# Reading a nanobody interface against a DDE family transposase

The starting design is a 116-residue nanobody that lies across several strands and the C-terminal tail of its target, a DDE family transposase from Streptomycetaceae (possibly a single domain). None of these binders has been made or tested, so structures and outcomes alike are computed.

Target sequence: MFAVELSFTVDRVGVPPSTETVEASVLRNGCGGRTRLEHLRVRRIAQAMFVVAFLAARTAGDASDFARRIGWQVSAELRHLQYIGQRVWTGDDF

Starting design: QVQLQESGGGLVQAGGSLRLSCAASGNDFSDLNGGWYRQAPGKEREFVAGILEPFTLYADSVKGRFTISRDNAKNTVYLQMNSLKPEDTAVYYCAARKFGFRPYYWGQGTQVTVSS

A model of the two together, with the target as the first chain:
Amino acid sequence: MFAVELSFTVDRVGVPPSTETVEASVLRNGCGGRTRLEHLRVRRIAQAMFVVAFLAARTAGDASDFARRIGWQVSAELRHLQYIGQRVWTGDDF
Amino acid sequence: QVQLQESGGGLVQAGGSLRLSCAASGNDFSDLNGGWYRQAPGKEREFVAGILEPFTLYADSVKGRFTISRDNAKNTVYLQMNSLKPEDTAVYYCAARKFGFRPYYWGQGTQVTVSS
Repeated sequence: MFAVELSFTVDRVGVPPSTETVEASVLRNGCGGRTRLEHLRVRRIAQAMFVVAFLAARTAGDASDFARRIGWQVSAELRHLQYIGQRVWTGDDF
Repeated sequence: QVQLQESGGGLVQAGGSLRLSCAASGNDFSDLNGGWYRQAPGKEREFVAGILEPFTLYADSVKGRFTISRDNAKNTVYLQMNSLKPEDTAVYYCAARKFGFRPYYWGQGTQVTVSS
């Protein structure tokens, strides 16, 4: 299992999506393929939105690629939210 | 604000076991990453284990010997240390943070000494 953190910026104008709306979008886009989304957590801090996806994948690279696809799809579905990248967690994240 | 209190350190013979506890007070601990770090004399602090349920991560040097766990009802993170080696001798620190955040909350540390 891998933990992959997705990062988004939240627009300063308009009404950004709630954490619940982002969670639902990730779950919708987390289907299909060999990598499996097992669990997630969503947190907003000021003008940033963070999603940690817990992924059953063969490699960290597969997990990262799956998370990147989700990040772009969520950004395409939801207004006022811009995907900026993903990162596989290491000890530095605890 | 979160305050962390470690306990369970001490002196143990090589091959022995210890269980460290890190009790948190303040806000809801279930939303925080839990972590253990250690620092031996003359060395930099190094990562030992981390948890954000259901995910756990271990340093390679402790995999298979140490187990991190959490009891959210007690706001406590545990480190079960088995098959201890003299190389595990260090001050062990509990850490917590919300993911995406820079500031850590740190405990004061608890000494673990493994004798030959």

Numbering is sequential along each chain, without an antibody scheme. Residues belong to the nanobody unless marked as the target's.

On the strands, Phe99 in CDR3 nestles among target Arg41, Val42, Arg43, Phe50 and Val52, and also meets target Trp89. In CDR2, Leu52 touches target Arg41, Phe54 and Trp89, while Phe55 covers the target's N-terminus. At the tail, framework residues Tyr37 and Phe47 join all three loops around target Phe94.

## Asp31→Ser

Q: Is the nanobody predicted to bind better with Asp31→Ser?

A: No, far worse. Asp31 in CDR1 only grazes target Arg43, yet the serine mutant has no reliable pose. Losing a negative charge near that arginine may matter, though so light a contact hardly explains the size of the drop.

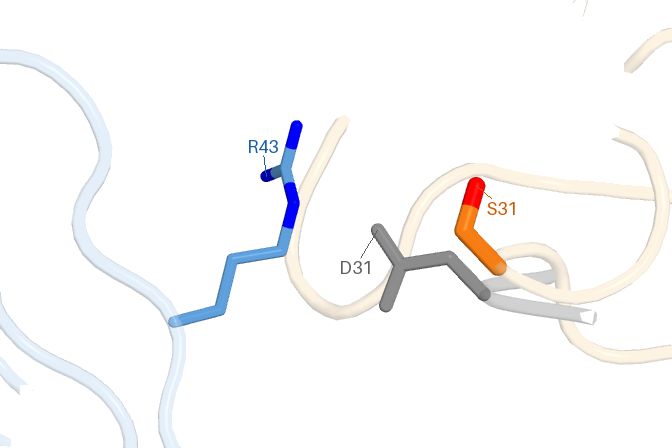
Asp31→Ser overlaid on the earlier pose, with the old side chain gray, the new one orange and target Arg43 blue. In every panel, a dashed line is a polar contact in that particular model; only those that persist from model to model count as bonds in the text.

## Phe99→Leu

Q: Which way does Phe99→Leu shift predicted affinity?

A: Sharply downward. The phenylalanine ring fills a patch including target Phe50, Val52 and Trp89, and with leucine the nanobody cannot be placed confidently. This design may depend on the ring's broader surface.

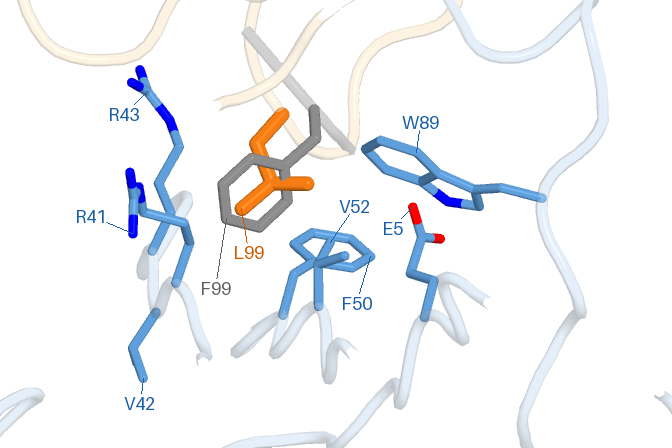
Phe99→Leu among target Arg41, Arg43, Phe50, Val52 and Trp89.

## Tyr104→Arg

Q: Is Tyr104→Arg expected to enhance or reduce affinity?

A: It is expected to enhance it greatly. Tyr104 in CDR3 rests against target Phe94 and hydrogen-bonds to the backbone of target Asp92. Arginine keeps both contacts and adds a hydrogen bond to the backbone of target Phe94. Its positive, branched tip plausibly suits this acidic chain end. This mutant becomes the best design so far.

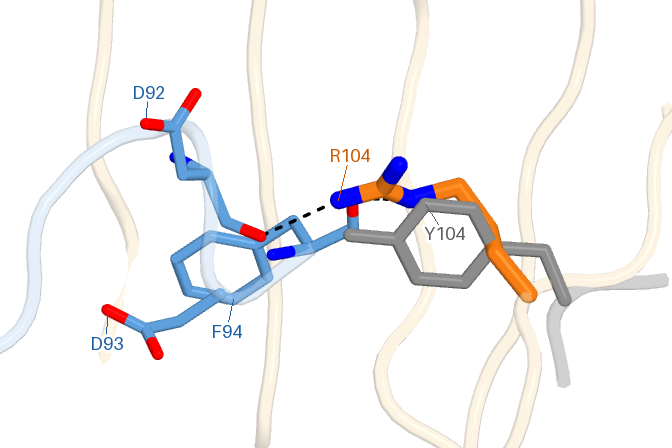
Tyr104→Arg beside target Asp92, Asp93 and Phe94.

## Pro54→Leu, Phe99→Glu and Arg102→Val

Q: Does modelled binding improve with Pro54→Leu, Phe99→Glu and Arg102→Val?

A: No, it gets much worse. In CDR2, Leu54 loses proline's packing against target His39 and Phe54. Glu99 merely brushes target Arg43 and Ile45, position 102 makes no lasting contact either way, and the pose moves. A carboxylate probably fits poorly in the ring's hydrophobic site, but its effect is not isolated.

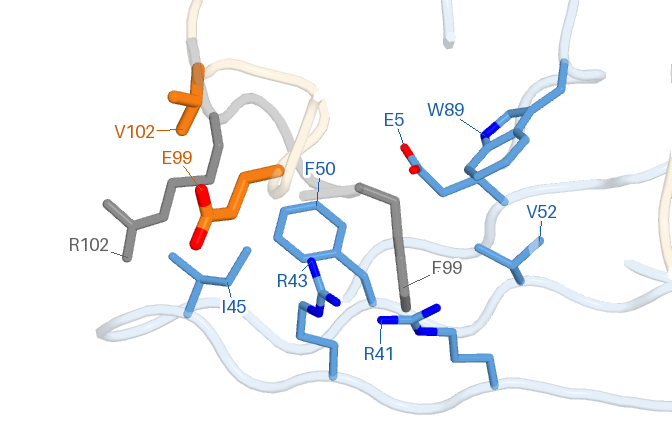
Phe99→Glu and Arg102→Val, with target Arg43, Ile45, Phe50 and Trp89.

## Gly34→Val, Leu52→Phe and Phe99→Leu

Q: Where does predicted affinity go with Gly34→Val, Leu52→Phe and Phe99→Leu?

A: Down. Position 34 in CDR1 still skims target Phe94, and Phe52 keeps leucine's partners. Leu99 lets go of target Arg41, Val42 and Phe50, and the salt bridge that Asp31 makes with target Arg43 in the best design so far disappears. Added packing by Tyr37 and Phe55 apparently fails to compensate.

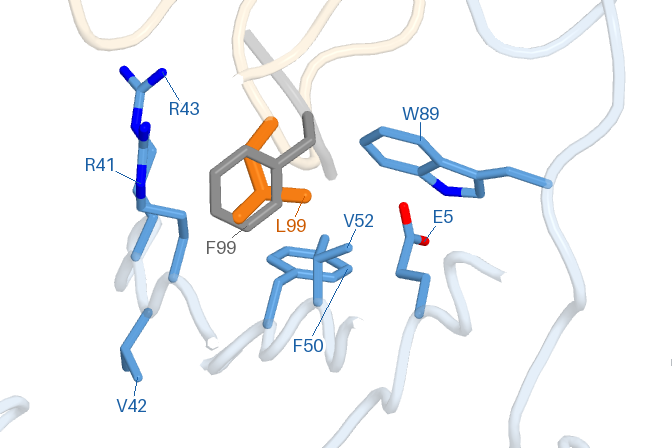
Phe99→Leu facing target Arg43, Phe50, Val52 and Trp89.

## Ile51→Val, Leu52→Arg and Arg104→Lys

Q: Should Ile51→Val, Leu52→Arg and Arg104→Lys raise or lower affinity?

A: They are expected to lower it greatly. Position 51 stays at the fringe of target Phe94. Arg52 loses contact with target Phe54 and brings positive charge close to target Arg41, while Lys104 lacks arginine's hydrogen bond to target Asp92. Repulsion and a looser hold on the tail could both contribute.

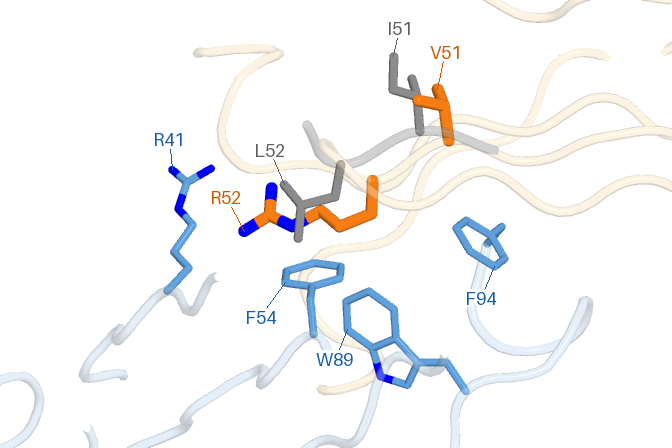
Leu52→Arg and Ile51→Val, with target Arg41, Phe54, Trp89 and Phe94.

## Leu52→Tyr

Q: Is binding predicted to be better with Leu52→Tyr?

A: No, far worse. Leucine fits against target Arg41, Phe54 and Trp89, whereas the tyrosine mutant finds no convincing pose. The larger ring may be hard to accommodate in this particular design.

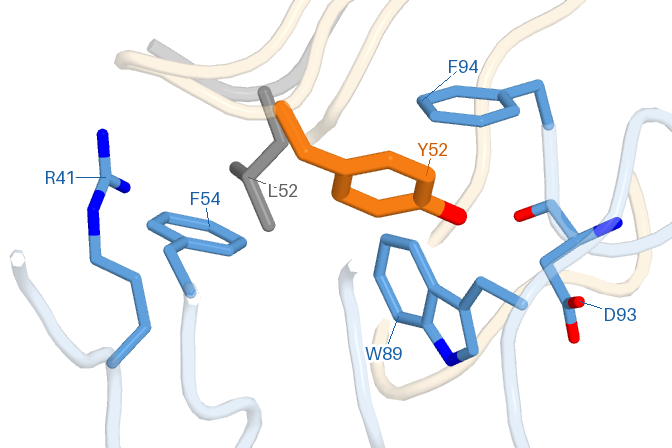
Leu52→Tyr overlaid on the earlier pose, near target Arg41, Phe54 and Trp89.

## Phe99→Leu alongside Arg104

Q: With Arg104 present, which way does Phe99→Leu move affinity?

A: Neither way; predicted affinity is about the same. Leucine keeps most of the ring's partners and gains a backbone hydrogen bond to target Arg43, although Asp31 loses its salt bridge. Perhaps the firmer grip on the tail makes a smaller side chain tolerable. Phe99 stays.

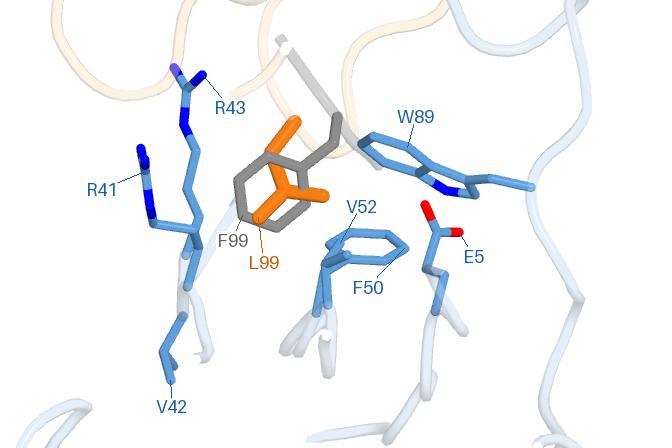
Phe99→Leu against target Arg41, Arg43, Phe50, Val52 and Trp89.

## Glu53→Val

Q: Is Glu53→Val expected to strengthen or weaken binding?

A: It is expected to weaken it severely. Glu53 in CDR2 makes a backbone hydrogen bond to target Arg41, and the mutant has no dependable pose. Valine has the same backbone, so that contact does not explain the result.

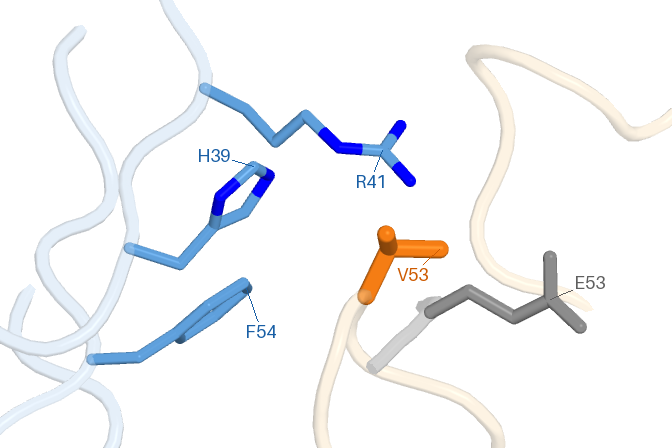
Glu53→Val overlaid on the earlier pose, beside target His39, Arg41 and Phe54.

## Gly34→Val, Leu52→Tyr and Phe101→Glu

Q: Does the nanobody bind better with Gly34→Val, Leu52→Tyr and Phe101→Glu?

A: Yes, it is predicted to. Val34, like glycine, scarcely reaches target Phe94, and Tyr52 takes over leucine's partners. In CDR3, Glu101 leans on target Ile45, which Phe101 no longer holds steadily. Tyr37 gains packing with target Phe94 and Phe55 with target Trp89, while Glu53 loses its hydrogen bond and Phe99 leaves target Val42.

Since Tyr52 alone fares badly, its companions presumably help accommodate it. All three substitutions are carried forward in the new best design so far.

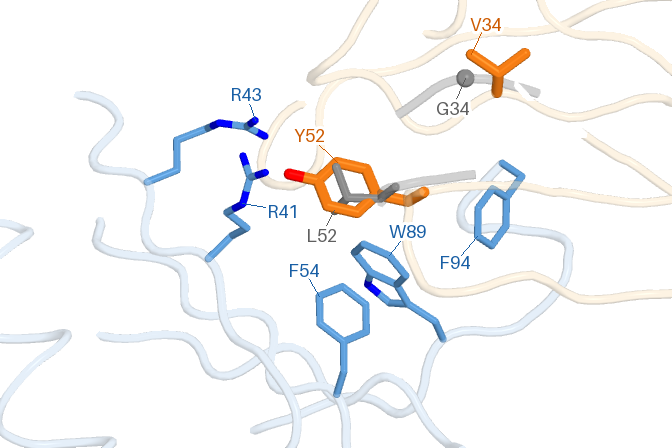
Leu52→Tyr and Gly34→Val, with target Arg41, Phe54, Trp89 and Phe94.

## Asn33→Ile, Phe99→Gly and Gly100→Met

Q: In which direction do Asn33→Ile, Phe99→Gly and Gly100→Met shift computed affinity?

A: Downward. Ile33 in CDR1 still meets target Trp89 and Phe94 but cannot make asparagine's hydrogen bond to the backbone of target Asp93. Gly99 vacates the hydrophobic patch. Position 100, previously peripheral, now covers target Arg43, Phe50 and Val52, seemingly without making up for the losses.

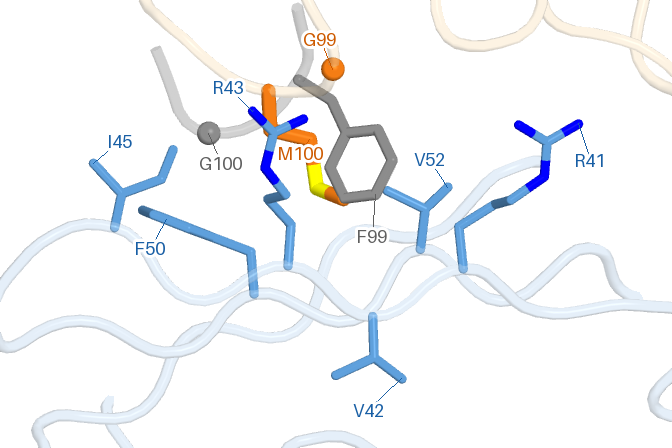
Phe99→Gly and Gly100→Met near target Arg43, Phe50 and Val52, with the old binder overlaid on the new pose.

## Asn33→Ala, Glu53→Val and Phe99→Leu

Q: Are Asn33→Ala, Glu53→Val and Phe99→Leu expected to enhance or reduce affinity?

A: They are expected to do neither. Ala33 keeps its packing but loses the hydrogen bond, and Leu99 trades target Arg41 and Trp89 for target Glu5. Val53 and Ser30 gain backbone hydrogen bonds to target Arg41, possibly offsetting these losses and that of Asp31's salt bridge. Valine at 53 is thus tolerable in this setting, but none of the substitutions is kept.

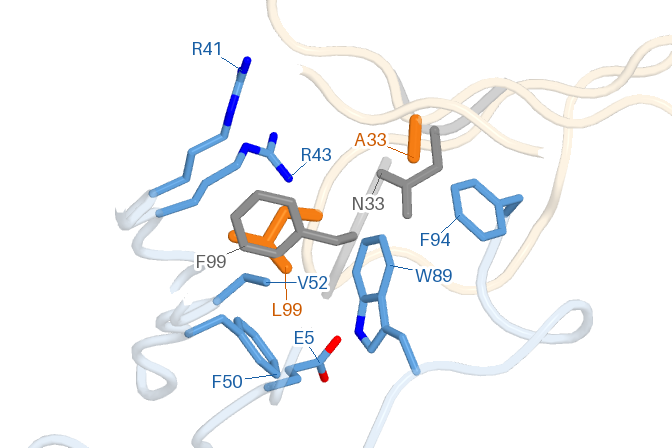
Phe99→Leu and Asn33→Ala, with target Glu5, Arg43, Trp89 and Phe94.

## Phe99→Leu alongside Val34, Tyr52 and Glu101

Q: Does Phe99→Leu alone improve predicted binding in the best design so far?

A: No, it worsens it. Leucine holds target Arg43, Val52 and Trp89 but releases target Arg41 and Phe50. Asp31's salt bridge and the packing by Tyr37 and Glu101 also go, although Arg102 gains a salt bridge with target Asp93. Leucine's cost evidently depends on the surrounding sequence.

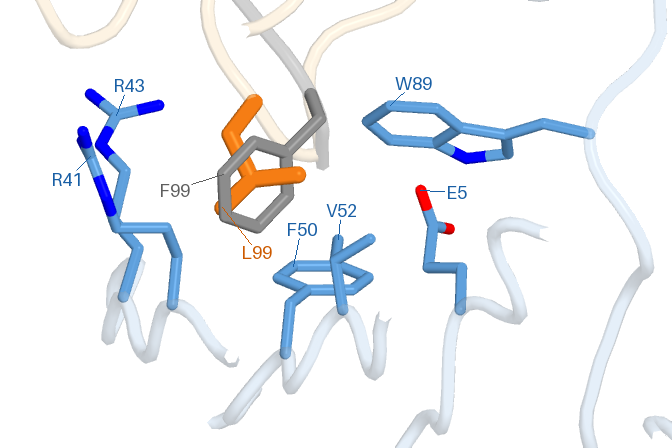
Phe99→Leu beside target Arg41, Arg43, Phe50 and Trp89.

## Val34→Phe

Q: Which way does Val34→Phe push modelled affinity?

A: Downward. Either side chain only brushes target Phe94, and Tyr52 even gains a hydrogen bond to target Arg41. The contacts leave this drop unexplained.

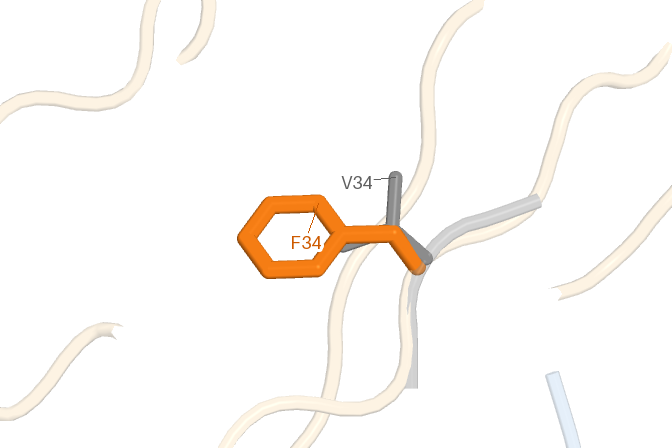
Val34→Phe, with no target residue close enough to draw.

## Asn33→Glu, Pro54→Val and Leu57→Ile

Q: Should Asn33→Glu, Pro54→Val and Leu57→Ile strengthen or weaken binding?

A: They are expected to weaken it greatly. In CDR2, Val54 adds contact with target Phe54 and Ile57 with target Phe94, while Glu53 gains a salt bridge with target Arg41. However, Glu33 loses the hydrogen bond to target Asp93, and Tyr37 loses its bond to target Gly91. A negative charge beside the acidic tail may contribute, though no substitution is isolated.

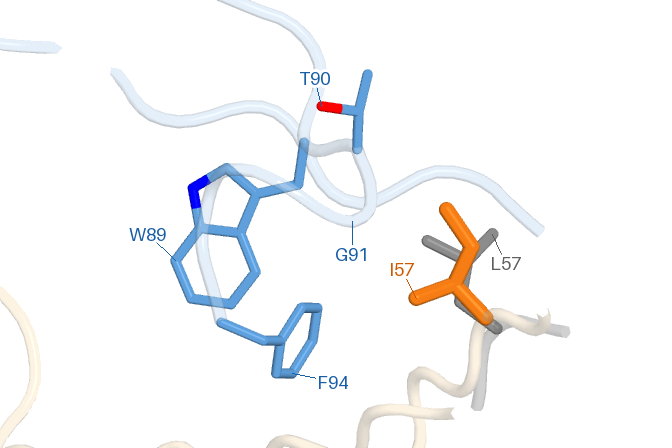
Leu57→Ile beside target Trp89, Thr90, Gly91 and Phe94.

## Gly50→Gln, Tyr52→Asp and Phe55→Ile

Q: Is the nanobody predicted to bind better with Gly50→Gln, Tyr52→Asp and Phe55→Ile?

A: No, far worse. Gly50 lies at the edge of target Phe94, while Tyr52 and Phe55 both press against target Phe54 and Trp89. The mutant has no trustworthy pose, plausibly because CDR2 loses much of its hydrophobic surface.

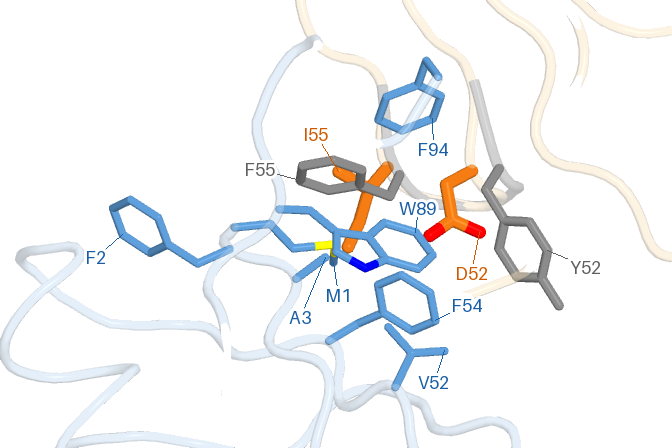
Phe55→Ile and Tyr52→Asp overlaid on the earlier pose, with target Met1, Phe54, Trp89 and Phe94.

## The final design

The best design overall carries Gly34→Val, Leu52→Tyr, Phe101→Glu and Tyr104→Arg. It is predicted to bind far better than the start, with a confidently modelled interface.

Final sequence: QVQLQESGGGLVQAGGSLRLSCAASGNDFSDLNVGWYRQAPGKEREFVAGIYEPFTLYADSVKGRFTISRDNAKNTVYLQMNSLKPEDTAVYYCAARKFGERPRYWGQGTQVTVSS

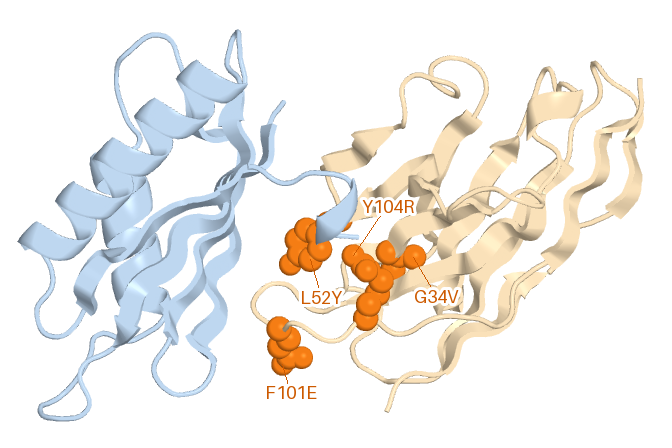
The final complex, with the target pale blue, the nanobody pale orange and the substituted side chains as orange spheres.

## What this target wants

At the target's acidic tail, the predictions favor hydrogen-bond donors and close packing around target Phe94. Arginine at 104 is the one gain traced to a single substitution. Asn33, Tyr37 and Arg97 also bond to the tail's backbone, and Arg97 pairs with target Asp93.

Across the strands, they favor large hydrophobic side chains at 52, 55 and 99. Phenylalanine is the dependable choice at 99, where leucine at best matches it. Position 52 takes leucine, or tyrosine in the company of Val34 and Glu101. Near the target's arginines, Asp31 and Glu53 are worth keeping, since replacing either alone sharply lowers predicted affinity.

The predictions argue against phenylalanine at 34 and, less certainly because the evidence comes from combined substitutions, against charge at 52 or glutamate at 33 or 99. Above all, they favor judging each substitution in the design that will carry it, because the same side chain can fare very differently as other positions change.